The binder covered a mostly helical surface on the putative type II restriction enzyme MjaVIP from Methanocaldococcus jannaschii, where a strip of phenylalanine, isoleucine, leucine and valine side chains lay between charged edges. An 83-residue minibinder, it met this strip with its first two helices. All structures and binding outcomes here were predicted from modeled complexes, not measured.

Target sequence: MLHFGGFIMEINHISKILEKEREEYIRNKVEEYLKQGFSKDDAVNKANQSWRTYIGHRIQDVIYNLLKKFLKDSGLKVTTDKALNNRNLPEELDKVKRLIAINYGEYLFLPDADVIVYKVENNDIKIIAIISVKNSFRERRFETTYWKLKLKESPVTSHIKVFLATPDKDNEISYKCPNGKPKKMRIILEYELDGIYFLKEDFEETEKAKHFGKIVEDIIEISKKL

Starting binder: SDLEKRAEILIEFAEYLIRLAEELLEEGRPKFAIEWLKMAVRFLQLALELARKNNLDELAERIEKLIERAKELIERAEKIKES

Predicted starting complex, target first:
């Protein structure tokens, strides 16, 4: 089926779009921080951190809007962890929040999920998947696998699929090592997660490691089994 | 029809990308805005192909107007980038 073939190709260019602006963004931010009185070294460090925050939020927003629009005709709804942390939740989102919360004794915490896909059937809410969005794996590289393991511990949440979406801009998990073996991080992420979806054209494809555009069909197929 | 639904989804996502680009222009980031607008035009071109294949003339006209708007925004962003 070619109804979304061109879509898959275009989405693979997201990481290239974001990288084209990195140098100018950082230069402008350094100038801004210098005007605020920071030292050159501090301004550079702050600018790089600003970029990482900015690009992470941009990727999450694009993915959220993409999934929301491309899943709606399949009866699937999409929300975010940010939306679930609002003080005045609609009843439907309050139910979604309660269904994914993890019990730590006296405390309930949300998994670190950027995007949540669910459906409503006969006033019941079923959580289909959570998608963690990571631009790079410099810090907290296995946080997503931790949340998958926690969700597996309860029969209420064990069905929830946990996906990683990434441009993998530094090629930390895209390719094999020179000796032909997969990188250790790739082995662990692929083993533990339900799928890895790349926002770029070139990477080592497997049954679980796919182009991001495939996530729409995969989520729809999963939702039919629930 | 399925082709009409697919075209509408592509249009809706392209409209989101156009709004994203407009926000970037307001933030003084025309180089970012241009790239997202180019992606929006590509999605609109895909939608236009579907509309024409299914002989949806009114939808095709609407898509053509959206493409023209997006291209006008690209031209404005190019001028801002050069200044």
């Amino acid at each position: 089926m070619l109804h979304f073939g061109g879509f898959i190709m275009e989405i693979n260019h997201i990481s290239k779009i974001l990288e084209k602006e990195r140098e100018e963004y950082i230069r402008n931010k350094v100038e801004e921080y210098l005007k605020q009185g920071f030292s050159k070294d501090d301004a550079v460090n702050k600018a790089n951190q600003s970029w990482r925050t900015y690009i992470g939020h941009r990727i999450q927003d694009v993915i959220y809007n993409l999934l929301k629009k491309f899943l709606k005709d399949s009866g699937l709804k999409v929300t975010t962890d940010k939306a679930l942390n609002n003080r005045n939740l609609p009843e439907e989102l309050d139910k979604v929040k309660r269904l994914i919360a993890i019990n730590y004794g006296e405390y309930l915490f949300l998994p670190d999920a950027d995007v949540i896909v669910y459906k409503v059937e006969n006033n019941d809410i079923k959580i289909i998947a959570i998608i963690s969005v990571k631009n790079s794996f410099r810090e907290r590289r296995f946080e997503t696998t931790y949340w998958k393991l926690k969700l597996k511990e309860s029969p209420v949440t064990s069905h929830i699929k946990v996906f990683l979406a990434t441009p993998d801009k530094d090629n930390e998990i895209s390719y094999k090592c020179p000796n032909g073996k997969p990188k250790k991080m790739r082995i662990i992420l692929e083993y533990e997660l339900d799928g890895i979806y790349f926002l770029k054209e070139d990477f080592e494809e497997t049954e679980k490691a796919k182009h991001f555009g495939k996530i729409v069909e995969d989520i729809i197929e999963i939702s039919k089994k629930l | 029809s399925d082709l009409e639904k697919r075209a509408e989804i592509l249009i809706e996502f392209a409209e989101y990308l156009i709004r994203l680009a407009e926000e970037l222009l307001e933030e003084g980031r025309p180089k970012f805005a241009i790239e997202w607008l180019k992606m929006a035009v590509r999605f609109l071109q895909l939608a236009l192909e579907l509309a024409r294949k299914n002989n949806l003339d009114e939808l095709a006209e609407r898509i053509e107007k959206l493409i023209e708007r997006a291209k006008e925004l690209i031209e404005r962003a190019e001028k801002i980038k050069e200044s």

Each step made swaps in the working design, the best binder found up to that point.

## Step 1: Positions 9 and 39

Following Ile9→Met and Met39→Phe, the complex showed slightly improved predicted binding. On helix 1, Met9 kept isoleucine's contact with target Phe70 and also reached Asp73. On helix 2, Phe39 added target Glu10 and His13 to methionine's partners, Ile14 and Ile17. Either wider reach may have helped, and both swaps were carried forward.

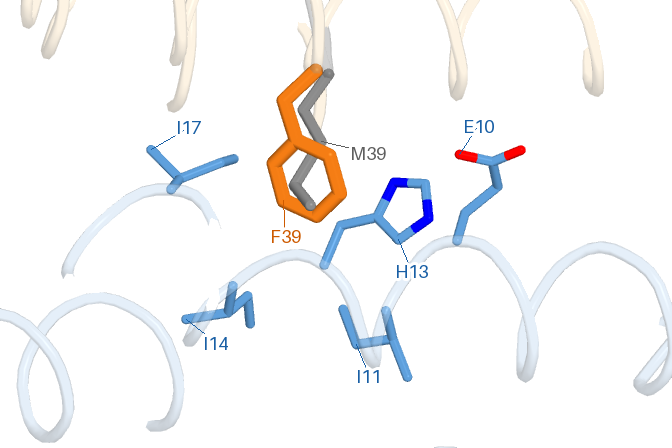
Met39→Phe, with the old side chain gray, the new one orange, and target Glu10, Ile11, His13, Ile14 and Ile17 blue. Throughout, dashed lines are the polar contacts of just the one model drawn; some don't hold up in repeat predictions, and the text doesn't count them.

## Step 2: Positions 8 and 39

I'd call Glu8→Arg with Phe39→Met neutral for predicted binding. Position 8 had no lasting contact with the target whichever charge it carried. Met39 let go of target Glu10 but still covered His13, Ile14 and Ile17. The working design stayed as it was.

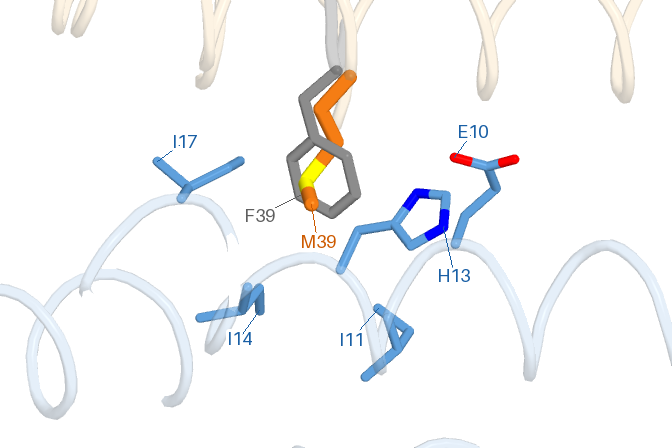
Phe39→Met beside target Glu10, Ile11, His13, Ile14 and Ile17.

## Step 3: Positions 39, 46 and 50

Let's talk about Phe39→Met, Leu46→Glu and Leu50→Glu. Together they hurt predicted binding and were dropped. Met39 touched only target Ile11 and Ile17, position 46 shifted from target Gly6 to Phe7, and position 50 lost target His3. Placing a carboxylate against a nonpolar surface may have been costly, since charged groups prefer water.

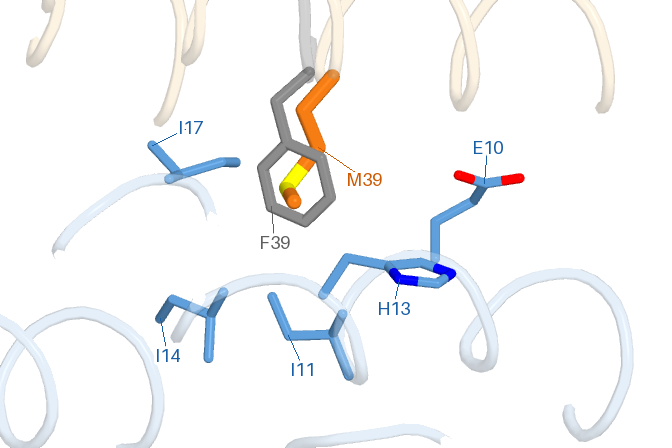
Phe39→Met among target Glu10, Ile11, His13, Ile14 and Ile17.

## Step 4: Positions 5, 13, 42 and 43

The computed effect of Lys5→Ala, Phe13→Ile, Arg42→Thr and Phe43→Lys was strongly unfavorable. Phe13 had rested against target Val62, Asn65, Leu66 and Phe70, and Phe43 against target Phe7, Glu10 and Ile11. Arg42 had formed a salt bridge with target Glu10, while Lys5 only grazed target Asp73. The variant could not be placed reliably, so its contacts were unknown, but losing two rings and a charge pair plausibly undermined the interface. It was discarded.

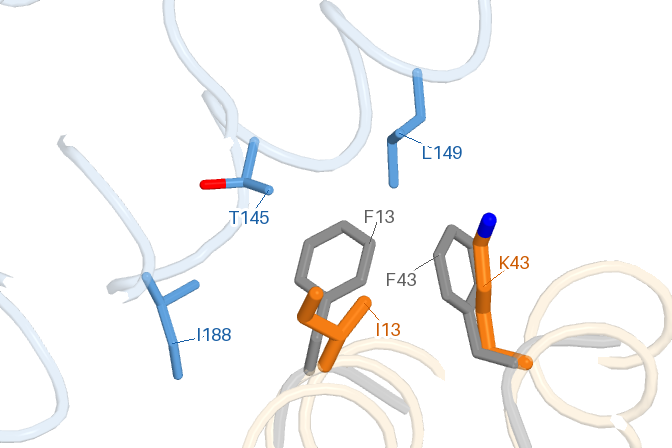
Phe13→Ile and Phe43→Lys, with the old binder laid onto the new pose, near target Thr145, Leu149 and Ile188.

## Step 5: Positions 39 and 42

Following Phe39→Met and Arg42→Lys, predicted binding was essentially unaltered. Met39 retained only target Ile17. Lys42 lost arginine's hydrogen bond to target His13 but preserved the salt bridge to Glu10, suggesting that the charge mattered more. Neither swap was kept.

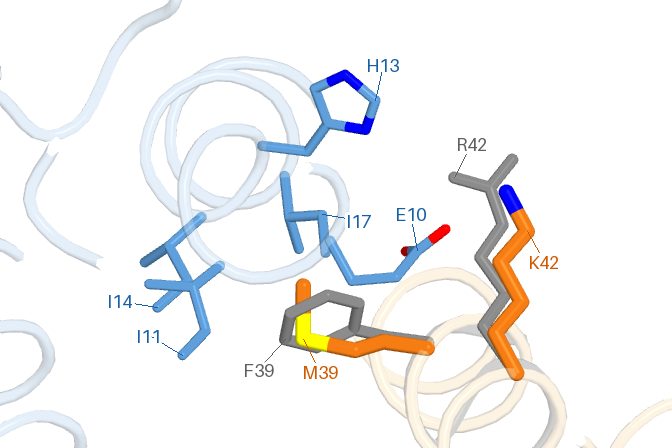
Phe39→Met and Arg42→Lys facing target Glu10, Ile11, His13, Ile14 and Ile17.

## Step 6: Positions 5, 9, 39 and 46

Introduced into the working design, Lys5→Tyr, Met9→Gln, Phe39→Leu and Leu46→Met produced a gain in predicted binding. Tyr5 leaned on target Asp73, which lysine had only brushed. The Gln9 amide added hydrogen bonds to target Asp73 and the Phe70 backbone, where methionine had offered only packing. Leu39 gave up target Ile14, and Met46 reached target Phe7 as well as Gly6. All four were carried forward, though none could be credited alone.

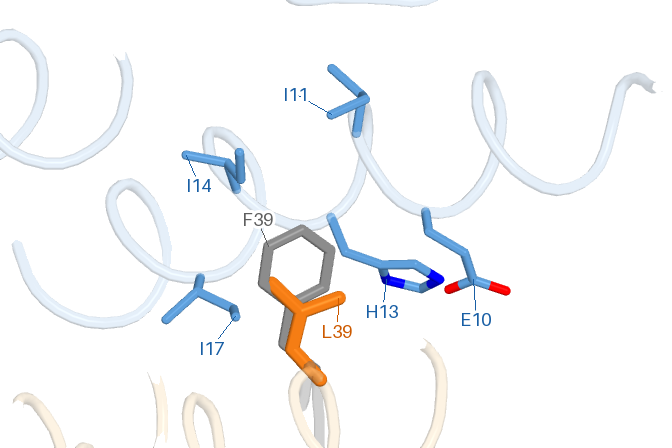
Phe39→Leu beside target Glu10, Ile11, His13, Ile14 and Ile17.

## Step 7: Position 5

Following Tyr5→Arg, the modeled complex showed improved binding, and the swap was kept. Both side chains lay against target Asp73, and no salt bridge appeared despite arginine's positive charge. Elsewhere, binder Trp36 lost touch with target Val62. These contacts did not explain the gain.

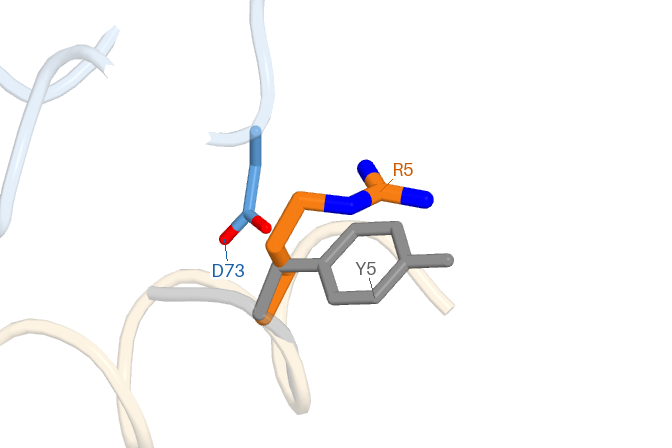
Tyr5→Arg next to target Asp73.

## Step 8: Positions 5 and 43

I'd call Arg5→Lys with Phe43→Tyr a loser for predicted binding, by a wide margin. Lys5 still met target Asp73. Tyr43 formed hydrogen bonds to the backbone of target Phe7 and Ile11 but stopped packing against Ile11, and binder Phe32 changed partners farther along. Burying a hydroxyl may have cost more than those bonds repaid. The pair was rejected.

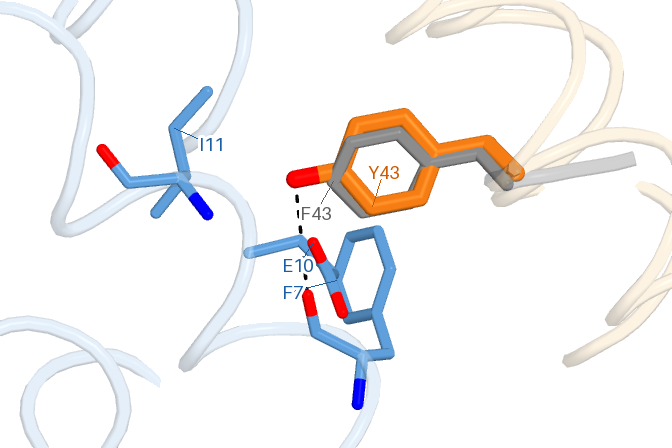
Phe43→Tyr against target Phe7, Glu10 and Ile11.

## Step 9: Positions 5 and 31

Consider Arg5→Lys with Lys31→Tyr. The pair slightly hurt predicted binding and was set aside. Lys5 stayed against target Asp73, while Tyr31 lost lysine's faint contact with target Glu24. Because Lys5 accompanied only a small loss here, Tyr43 was probably the main liability in step 8.

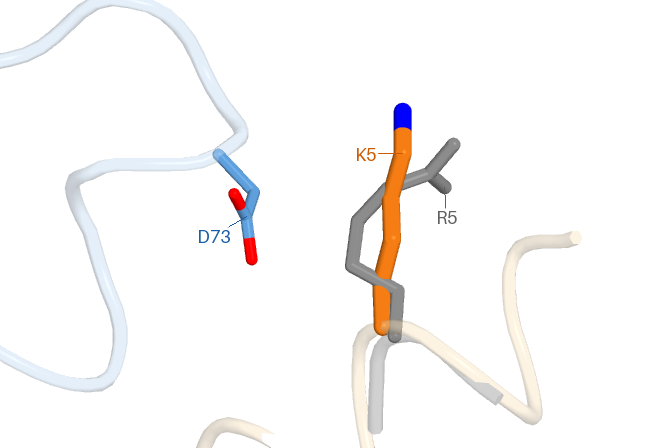
Arg5→Lys next to target Asp73.

## Step 10: Position 5

The computed effect of Arg5→His was about neutral, and arginine stayed. Histidine rested on target Asp73 just as arginine had. Since histidine is mostly uncharged at neutral pH, a full positive charge seemed unnecessary here.

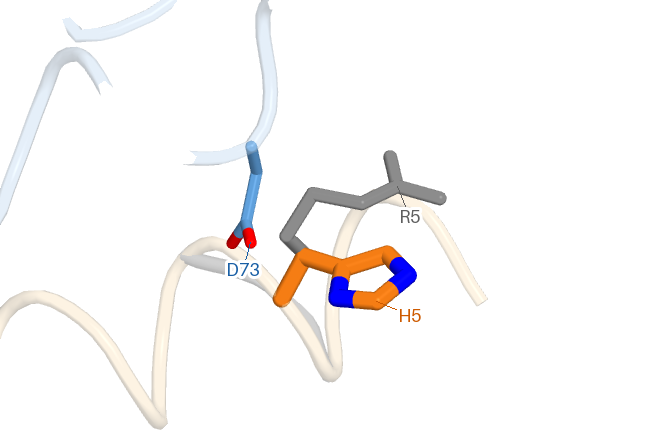
Arg5→His beside target Asp73.

## Step 11: Position 24

Following Leu24→Tyr, predicted binding was slightly enhanced. Near the end of helix 1, leucine had only skimmed target Glu21, Tyr54 and Arg58. The longer tyrosine settled against Glu21 and Arg58 and hydrogen-bonded to Glu21, apparently suiting this polar edge. Binder Leu20 and Glu35 each lost some packing, perhaps limiting the gain. Tyr24 joined the working design.

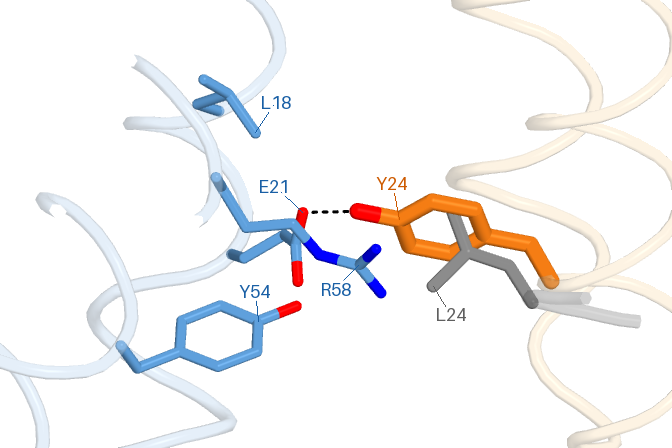
Leu24→Tyr among target Leu18, Glu21, Tyr54 and Arg58.

## Step 12: Positions 5, 9 and 24

Introduced into the working design, Arg5→Lys, Gln9→Lys and Tyr24→Leu produced a loss in predicted binding. Lys5 scarcely reached target Asp73, and Lys9 traded glutamine's hydrogen bonds for a salt bridge to that aspartate. Leu24 gave up the bond to target Glu21. The new charge pair apparently could not offset these losses, and the swaps were dropped.

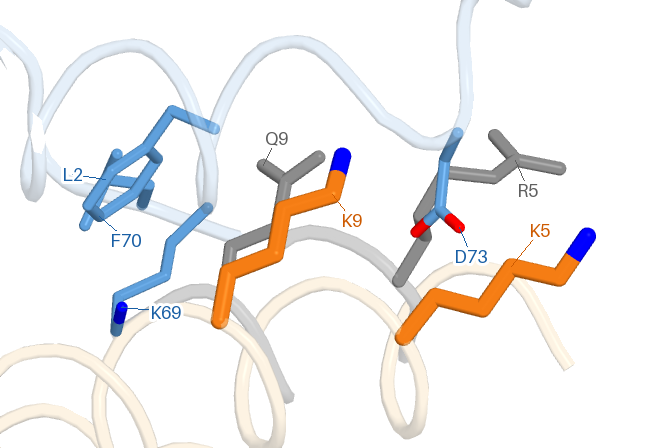
Gln9→Lys and Arg5→Lys near target Leu2, Lys69, Phe70 and Asp73.

## Step 13: Position 9

Following Gln9→Trp, the modeled complex showed impaired binding. Tryptophan still touched target Phe70 and hydrogen-bonded to Asp73, but the bond to the Phe70 backbone disappeared. Binder Leu10 also lost target Phe70, suggesting that the bulky ring disturbed the local fit, despite new contacts near the target's N-terminus. Glutamine stayed.

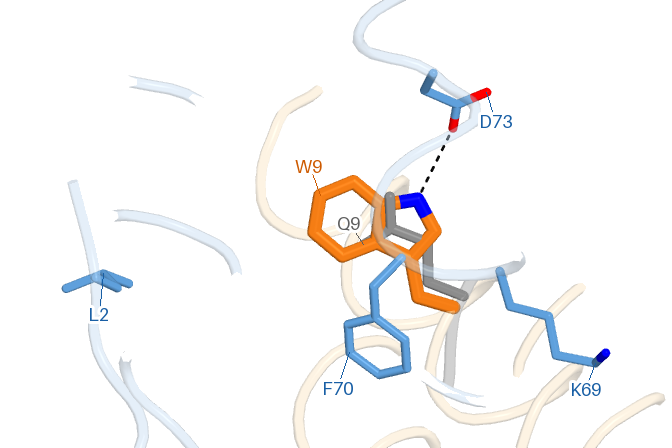
Gln9→Trp near target Leu2, Lys69, Phe70 and Asp73.

## Step 14: Positions 39, 42 and 50

I'd call the combination of Leu39→Met, Arg42→Val and Leu50→Met a heavy loser for predicted binding. Met39 exchanged target His13 for Ile14, and Met50 newly reached target Phe4. Val42 touched target Glu10 but could not form the salt bridge, and binder Gln9 lost its bond to target Asp73. Methionine had been tolerated at 39, making valine a likely but unproven cause. Nothing was kept.

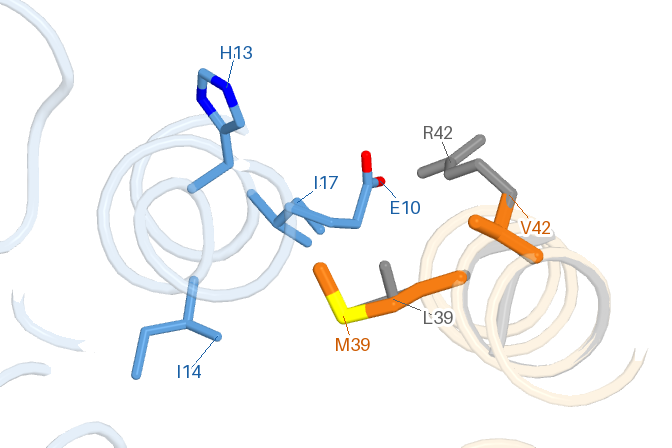
Leu39→Met and Arg42→Val facing target Glu10, His13, Ile14 and Ile17.

## Step 15: Positions 5, 24 and 43

Let's talk about Arg5→Lys, Tyr24→Leu and Phe43→Trp. They hurt predicted binding badly and were discarded. Lys5 and Leu24 drew away from target Asp73 and Glu21, as in step 12. Trp43 spread beyond target Phe7 and Glu10 onto Ile11, Leu66 and Phe70, while binder Phe13 lost its contact with Phe70. The larger ring may have crowded that neighbor, although its effect was not isolated.

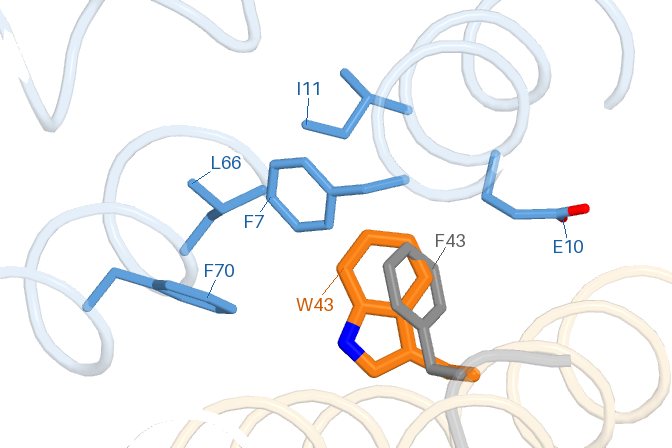
Phe43→Trp among target Phe7, Glu10, Ile11, Leu66 and Phe70.

## The resulting design

The best design emerged from step 11 and was predicted to bind far better than the start, with a confidently modeled interface. It carried Lys5→Arg, Ile9→Gln, Leu24→Tyr, Met39→Leu and Leu46→Met.

Final binder: SDLERRAEQLIEFAEYLIRLAEEYLEEGRPKFAIEWLKLAVRFLQMALELARKNNLDELAERIEKLIERAKELIERAEKIKES

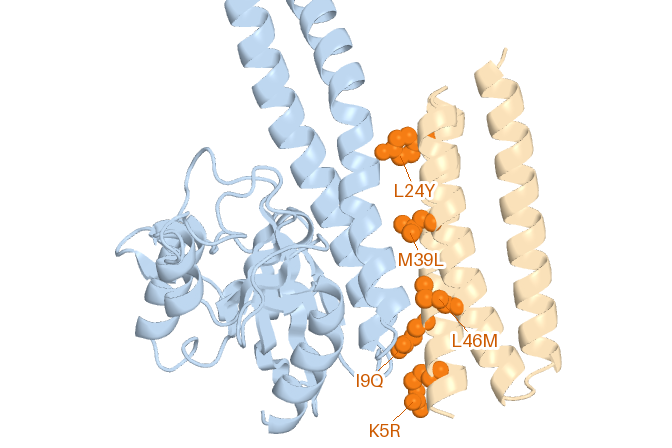
The final complex, with the target pale blue, the binder pale orange, and side chains that differ from the start as orange spheres.

The predictions favored a nonpolar center, with binder Phe13, Trp36 and Phe43 on the target's hydrophobic strip and leucine, methionine or phenylalanine at 39. Around it, they favored polar partners: glutamine at 9 for target Asp73 and the Phe70 backbone, arginine or histidine at 5 beside Asp73, tyrosine at 24 for target Glu21, and arginine or lysine at 42 for target Glu10.

They disfavored tryptophan at 9. On the less direct evidence of combined swaps, they also argued against replacing binder Phe43 or Phe13, removing the positive charge at 42, and placing acidic side chains at 46 and 50.